# Fitting an antibody to a mixed surface on NADH dehydrogenase

This site asks a binder to cover oily leucine and phenylalanine side chains without stranding the charges and backbone polar groups that lie among them. The target is an NADH dehydrogenase from Bacteroidota, or possibly one domain of it, and the binder is an antibody Fv.

Target sequence: MAEKIEITICLGSSCFSRGNGKALKAINAFLEENKLKDKVFFHGELCTGNCAKGPILKVEDKLYEEVDPDSVVEILNGVFGLV

Starting design: VH: QVQLVQSGAEVKKPGSSVKVSCKASGYTEDYDFIHWVRQAPGQGLEWIGYIWLFNDDTEYNQKFKDKATITADESTNTAYMELSSLRSEDTAVYYCARNRGHSYYWGQGTLVTVSS VL: DIQMTQSPSTLSASVGDRVTITCSASSSVYELHWYQQKPGKAPKLLIYTASNLASGVPARFSGSGSGTEFTLTISSLQPDDFATYYCHQTSSKPYTFGQGTKVEVK

Backbone model:
């Protein structure tokens, strides 16, 4: 059964300033390039409760701290089993 | 720069509904948030909820979950908030606010008056 | 819900005065912001994340604090600064505002 993967990105003042605006664009480009947009439900939030350890990305129940545009792509490669 | 222009003042009877619009012009991004905030006469500010324009994902203050419905129309750069089952306590100025990181752009406010 | 309590509710001051407004949160918050509002106008962001000055805001405005206790300071009050000030938290939903502090002419 093909179900959408839940991805949450923190776009609050702190996470956005530390680069999560750019990380969002990298995620969107990754999903477009790999034709994965229909496999993802994407959530934006202003605070995930972990702002001090930002930028934050959450994939399903896993929380990733101090992410950047390159590491979010690496995370998604792992999630979708790509190289 | 983003400018937000809201629809005009409304006078409504108890039990009716109202839909307030918030049209953006200027530089916008599809990952912006649109918040709705109300201010009763002589009172403070109350957050109602937001819509994330990237995919129309919404979040509501639980107090307003059954009162307010937030939507957006990307083709017209317009967000909407519909209030249902209006009561006199819903008389307030309703603001929309568009945020991108720490940048916030506010509409001019829409007065909704609920009286018989 | 995180309750935000401001002190004082009203403050009478003269041009040139140092003005201090406090905001107390019922639980610890990280994303704490300060807004200025004048009658008939939308709120204007002054300070974001406790201490960062928003673009275009005069340097006489400053913010400090962390956890549950926060302060907005106007170092030398100007005629343009007579307004109502709100603290606002976006750390935990529902996002909440303080009740406001009106700064008025003495």
């Amino acid at each position: 059964m093909a179900e959408k993967i839940e991805i949450t990105i923190c776009l609050g003042s702190s996470c956005f300033s530390r680069g999560n605006g750019k990380a969002l664009k990298a995620i969107n480009a990754f999903l477009e390039e790999n034709k994965l947009k229909d496999k993802v439900f994407f959530h934006g939030e202003l605070c995930t409760g972990n702002c001090a350890k930002g930028p934050i990305l959450k994939v399903e129940d896993k929380l990733y701290e101090e992410v950047d545009p390159d590491s979010v792509v690496e995370i998604l490669n792992g999630v979708f089993g790509l190289v | 720069q983003v400018q937000l222009v809201q629809s005009g003042a409304e006078v409504k009877k108890p039990g009716s509904s109202v839909k307030v619009s918030c049209k953006a012009s200027g530089y916008t991004e599809d990952y912006d948030f649109i918040h709705w905030v109300r201010q009763a006469p002589g009172q403070g500010l109350e957050w109602i909820g937001y819509i994330w324009l990237f995919n129309d994902d919404t979040e509501y203050n639980q107090k307003f979950k059954d009162k307010a419905t937030i939507t957006a129309d990307e083709s017209t750069n317009t967000a909407y908030m519909e209030l249902s089952s209006l009561r006199s306590e819903d008389t307030a100025v309703y603001y929309c606010a568009r945020n991108r990181g720490h940048s916030y752009y506010w509409g001019q406010g829409t007065l909704v008056t609920v009286s018989s | 819900d995180i309750q935000m309590t401001q002190s004082p509710s009203t403050l009478s001051a003269s041009v040139g005065d140092r003005v201090t407004i406090t905001c107390s949160a019922s639980s610890s918050v990280y994303e704490l912001h300060w807004y200025q509002q004048k009658p008939g106008k939308a709120p204007k962001l002054l300070i974001y994340t406790a201490s960062n000055l928003a673009s275009g805001v005069p340097a006489r405005f400053s913010g400090s604090g962390s956890g549950t206790e926060f302060t907005l300071t106007i170092s030398s009050l100007q005629p343009d600064d007579f307004a109502t000030y709100y603290c606002h938290q976006t750390s935990s939903k529902p996002y909440t505002f303080g009740q406001g502090t009106k700064v008025e002419v003495k």

The structures and the direction of every change in binding are computed predictions, and no measurement confirms them. Each step makes its edits on the template, meaning the best design so far. Binder residues are marked VH or VL, and numbering runs sequentially along each chain instead of following an antibody scheme.

## The target's strand and neighbouring loops

Would F to W at position 33 and W to F at position 52, both in VH, help or hurt the interaction? They are predicted to hurt, so the template stays. VH F33 rests against target L11, G44, E45 and L46, while VH W52 covers target L11, L24, F42, H43 and G44. The variant cannot be placed reliably on the target. The two ring sizes may not be interchangeable here, though either edit could be responsible.

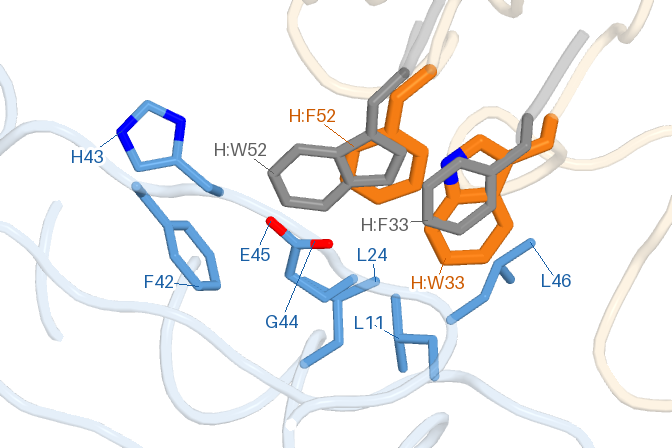
VH F to W at position 33 and W to F at position 52 near target L11, F42 and L46, with old side chains gray, new ones orange and target residues blue. Each close-up shows one of several predicted models, with close polar atoms joined by dashes; the description keeps to bonds found in a majority of the models.

Is binding enhanced by three VH edits, N to H at position 55, N to L at position 99 and G to E at position 101? No, predicted binding is greatly diminished, and the edits are dropped. In the template, VH N55 hydrogen-bonds to the backbone of target F42, VH N99 grazes target L46, and VH G101 skims target L11, S13 and F16. No dependable pose emerges for the variant. Crowding a charged glutamate against oily groups is one plausible cause.

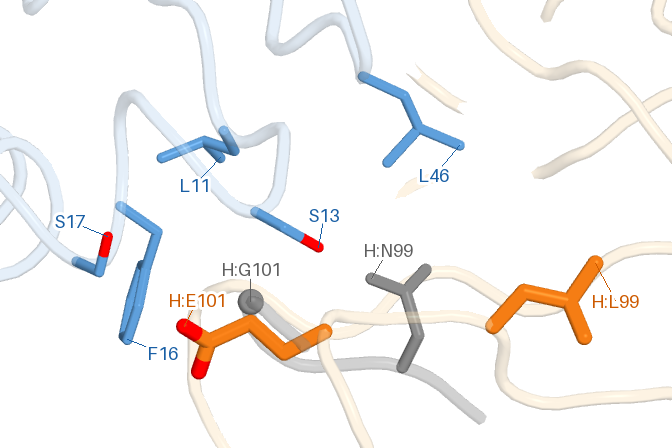
VH G to E at position 101 and N to L at position 99, with target L11, S13, F16 and L46.

Does the antibody bind better with Y to N at position 30 and T to I at position 90 in VL? No, it is predicted to bind about the same, and the template is kept. VL N30 gives up the tyrosine's contact with target C51, while VL I90 settles against target L46, which the threonine only brushed. That gain may offset the losses, which also include VH contacts with target L24, G44 and E45.

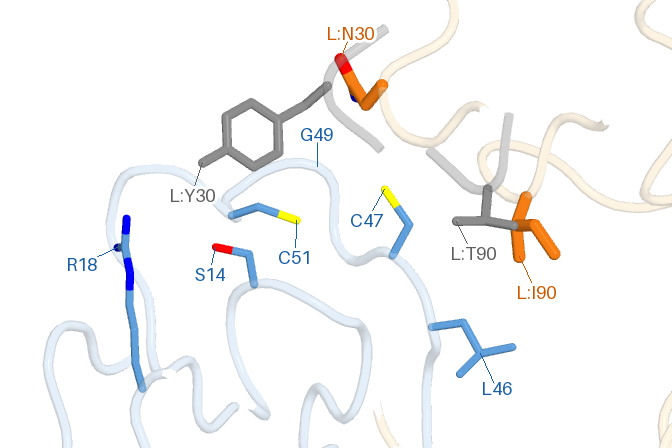
VL Y to N at position 30 and T to I at position 90, with target L46, C47, G49 and C51.

## Where helix meets strand

Do F to I at position 54 and N to R at position 55 in VH tend to improve or spoil binding? They tend to spoil it in the prediction, and neither is kept. VH F54 lies against target N28 and F42, but the isoleucine finds no lasting contact. VH R55 hydrogen-bonds to target N28 and leans on F42, giving up the asparagine's bond to the F42 backbone. VH Y50 also loses its bond to target G44. New contacts, including a salt bridge from VH D30 to target K25, apparently do not compensate.

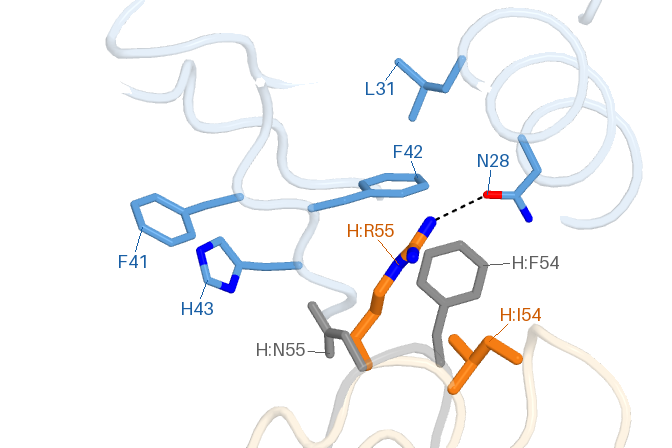
VH F to I at position 54 and N to R at position 55, with target N28, F42 and H43.

What do Y to R at position 50 and F to H at position 54 in VH do to the interaction? They are expected to loosen it, so the template stands. VH R50 keeps the bond to the backbone of target G44, and VH H54 touches target L24 and F42 while hydrogen-bonding to N28. These contacts do not explain the decline. Repulsion may contribute, since VH E59 now sits close to target E45.

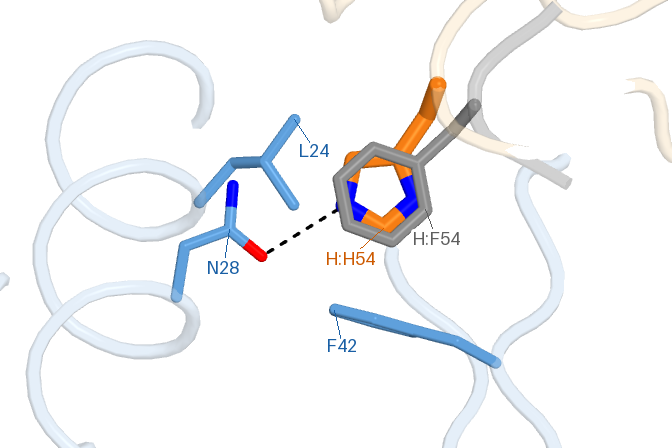
VH F to H at position 54, with target L24, N28 and F42.

Would Y to D at position 31, I to L at position 34 and Y to F at position 50, all in VH, help or hurt? They are predicted to help, and this variant becomes the template. VH Y31 covers target F16, L24 and K25, whereas the aspartate touches only L24. VH F50 lacks the hydroxyl that bonded to target G44, and VH position 34 has no stable target contact before or after. The contacts offer no clear reason for the gain, although an acid may suit the surroundings of target K25, which the positive VH R100 now approaches.

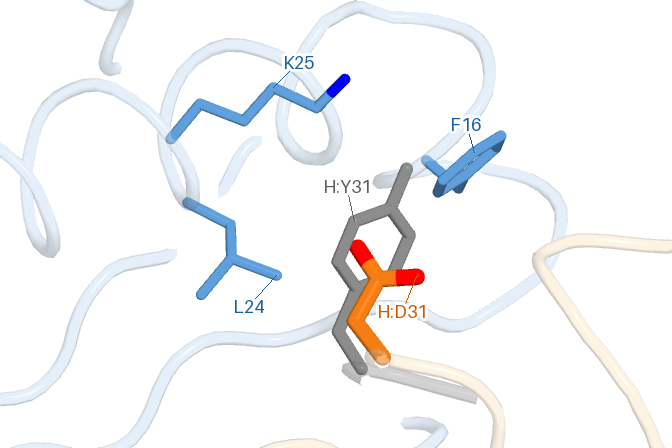
VH Y to D at position 31, with target F16, L24 and K25.

Is binding enhanced by F to N at position 54 in VH with Y to L at position 48 in VL? Yes, predicted binding is enhanced, and both edits join the template. VH N54 trades the ring's packing against target L24, N28 and F42 for a hydrogen bond to N28, a natural pairing of two amides. In the framework, VL L48 loses a faint contact with target S13. VL T49 gains a hydrogen bond to that serine, while VL E31 loses one to the backbone of target S14. Either edit could supply the benefit.

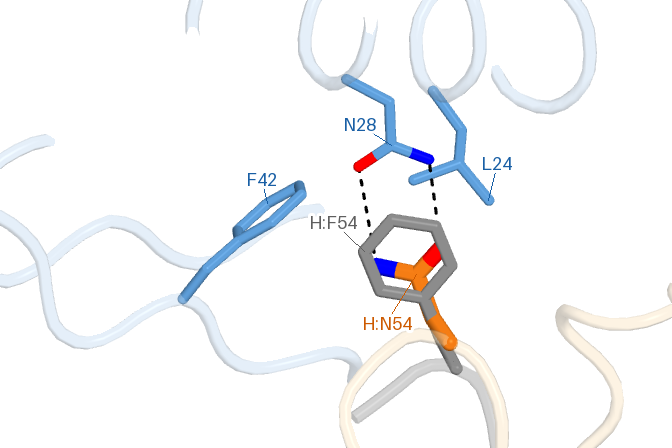
VH F to N at position 54, with target L24, N28 and F42.

## The oily patch and its edges

Does the antibody bind better with R to F at position 100 and Y to V at position 104 in VH? No, it is predicted to bind worse, and the edits are left behind. VH R100 rests on target F16, close to the like charge of target K25. Phenylalanine removes that repulsion and reaches target L11 and L24 as well, so the contacts do not account for the result. VH position 104 makes no persistent target contact in either form, but the valine might alter support for the loop.

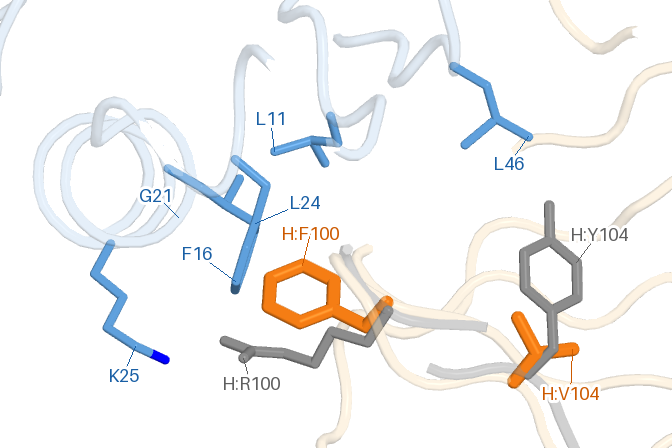
VH R to F at position 100 and Y to V at position 104, with target L11, F16, L24 and K25.

Do W to V at position 52 in VH and Y to E at position 30 in VL tend to improve or spoil binding? They are predicted to spoil it badly, leaving the template unchanged. VH W52 spans target I9, L11, L24 and F42 through G44, and VL Y30 lies on target C51 and A52. The variant has no trustworthy pose. Valine is probably too small to replace the tryptophan, though the new VL charge may also matter.

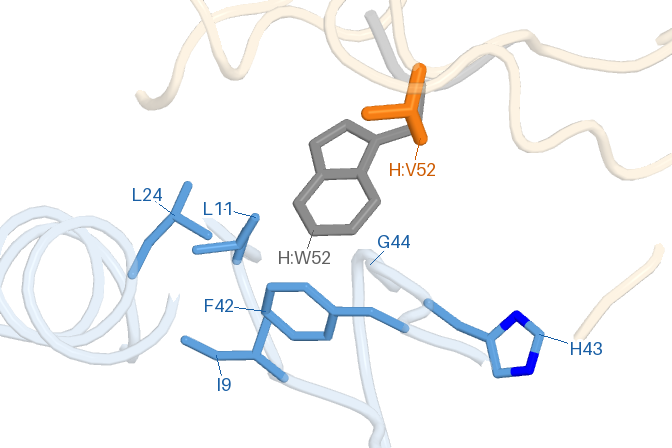
VH W to V at position 52, laid onto the template's pose, with target I9, L11, L24 and F42.

What do E to L at position 59 and H to P at position 102 in VH do to the interaction? They tighten it in the model, and both are carried forward. VH H102 touches target S13, whereas proline sets its nonpolar ring against target F16 and may also stiffen the loop. VH L59 loses a marginal contact with target H43, but removing an acid from the vicinity of target E45 could be useful. This step cannot separate the two effects.

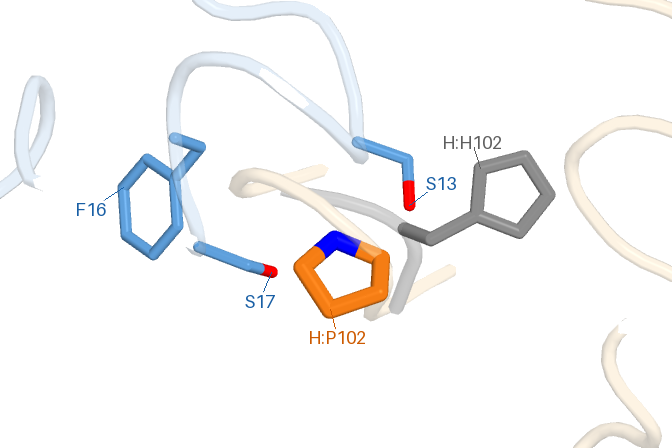
VH H to P at position 102, with target S13, F16 and S17.

Would G to H at position 101 in VH and Y to V at position 30 in VL help or hurt? They are predicted to hurt, and the template holds. Where glycine only skimmed the surface, VH H101 bonds to the backbone of target L11 and presses on F16. However, VH R100 and P102 both lose their hold on target F16, suggesting that the histidine displaces its neighbours. VL V30 also scarcely reaches target C51, on which the tyrosine rested.

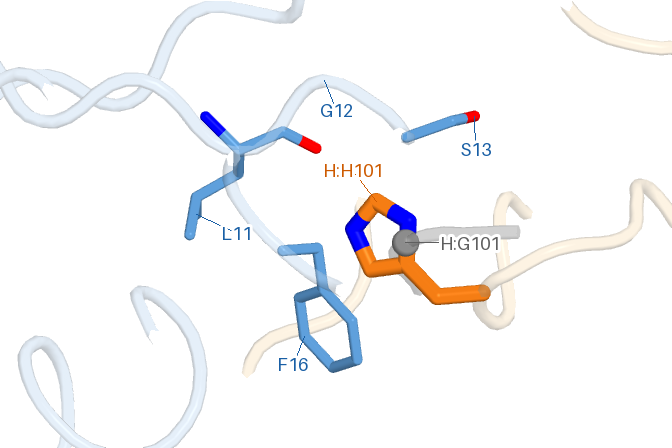
VH G to H at position 101, with target L11, G12, S13 and F16.

## The cysteine-bearing loop and the adjoining strand

Is binding enhanced by N to Y at position 54 in VH, together with E to Y at position 31 and S to Y at position 91 in VL? No, computed binding is sharply diminished, and none is adopted. In the template, VH N54 bonds to target N28, VL E31 bonds to the backbone of target S14, and both VL E31 and VL S91 touch target C47. Three tyrosines may be too bulky for these places, but the variant's pose is too uncertain to tell.

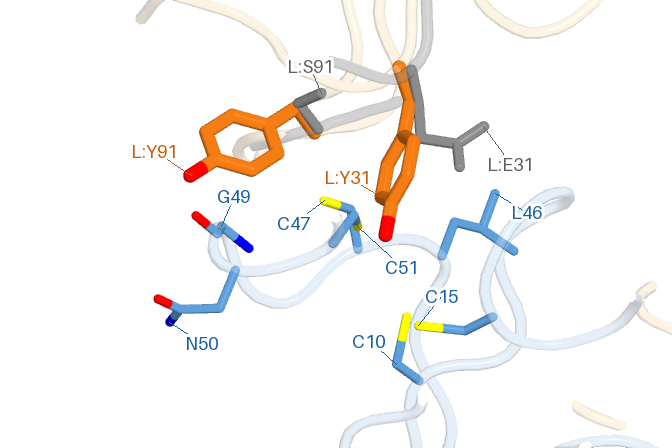
VL E to Y at position 31 and S to Y at position 91, laid onto the template's pose, with target L46, C47 and C51.

Does the antibody bind better with W to L at position 52 in VH, plus Y to W at position 30 and L to F at position 48 in VL? No, it is predicted to bind far worse, so the template remains. The edits alter the broad contact of VH W52, the contact of VL Y30 with target C51, and the light touch of VL L48 on target S13. No convincing pose results. Leucine is oily but may lack the flat area that tryptophan supplies.

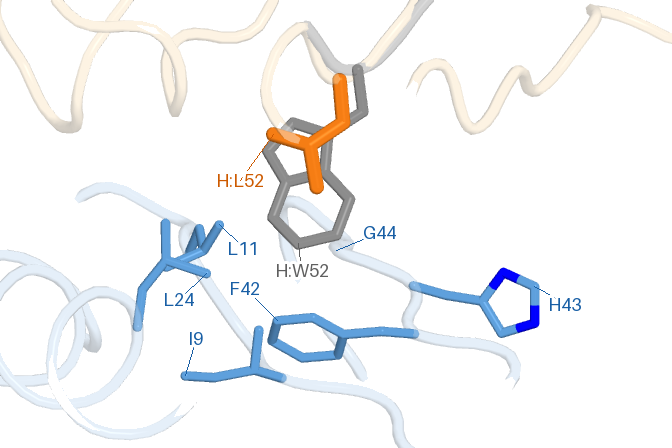
VH W to L at position 52, with target I9, L11, L24 and F42.

Do W to F at position 52 in VH, and E to Y at position 31 and S to Y at position 91 in VL, tend to improve or spoil binding? They are expected to spoil it severely and are discarded. The variant again cannot be placed with confidence. A smaller ring over target L11 and F42, crowding at target C47, or both could explain this.

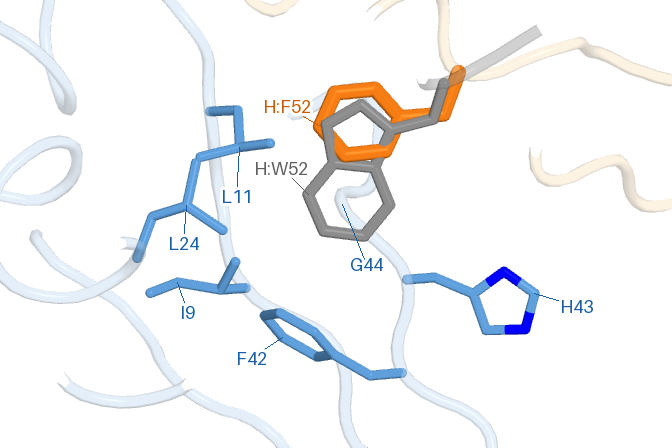
VH W to F at position 52, with target L11, L24, F42 and H43.

What do D to T at position 57, G to Y at position 101 and P to R at position 102 in VH do to the interaction? They are predicted to loosen it greatly, and the template is retained. VH T57 loses the aspartate's hydrogen bond to target H43. VH Y101 takes over target F16, while VH R100 leaves it and VH R102 meets target S13 instead. The template's salt bridges from VH E29 and D31 to target K25 also vanish, suggesting a disturbance that spreads beyond the edited loops.

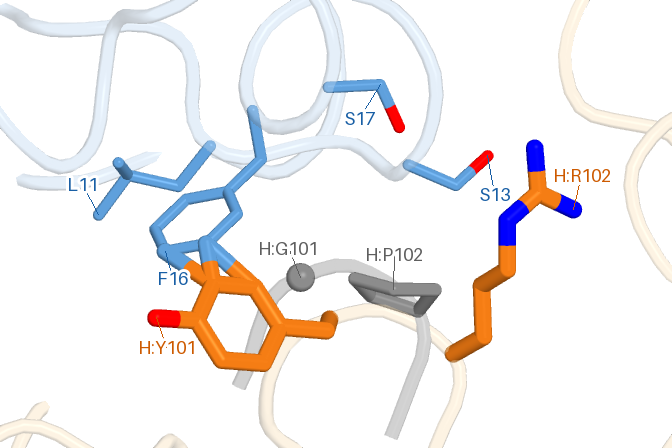
VH G to Y at position 101 and P to R at position 102, with target L11, S13, F16 and S17.

## The whole interface

The best design is the template formed in the tenth step, which is predicted to bind far better than the start. It carries the new residues D31, L34, F50, N54, L59 and P102 in VH, and L48 in VL.

Final design: VH: QVQLVQSGAEVKKPGSSVKVSCKASGYTEDDDFLHWVRQAPGQGLEWIGFIWLNNDDTLYNQKFKDKATITADESTNTAYMELSSLRSEDTAVYYCARNRGPSYYWGQGTLVTVSS VL: DIQMTQSPSTLSASVGDRVTITCSASSSVYELHWYQQKPGKAPKLLILTASNLASGVPARFSGSGSGTEFTLTISSLQPDDFATYYCHQTSSKPYTFGQGTKVEVK

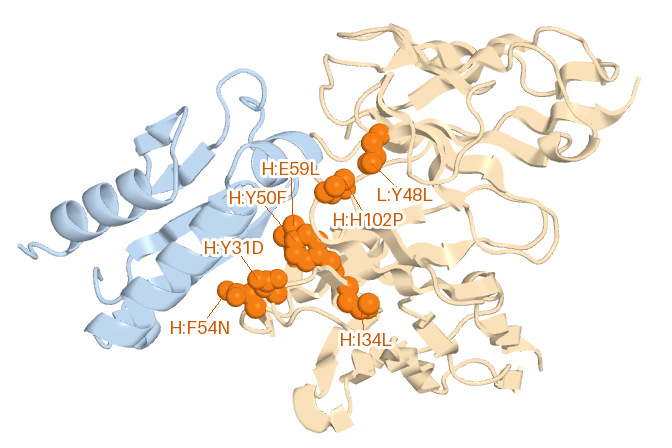
The final complex, with the target pale blue, the binder pale orange and side chains that differ from the start as orange spheres.

What does this target want from a binder? The predictions favor an aromatic centre, with VH W52 spread over target I9, L11, L24 and F42 through G44, and VH F33 reaching target L46. Target F16 is covered by VH R100 and P102, with a small VH G101 between them. VL Y30, T90, S91 and Y95 line the target loop that carries L46, C47 and C51.

Around that centre they favor matched polar groups. The acids VH E29 and D31 face target K25, the amides VH N54 and N55 bond to target N28 and the F42 backbone, and VH D57 meets target H43. VL E31 bonds to the backbone of target S14, and VL K93 pairs with target E45.

Because every step combines edits, advice on single positions remains an inference. With that caution, the predictions argue against shrinking VH W52, enlarging VH G101, or putting tyrosines at both VL positions 31 and 91.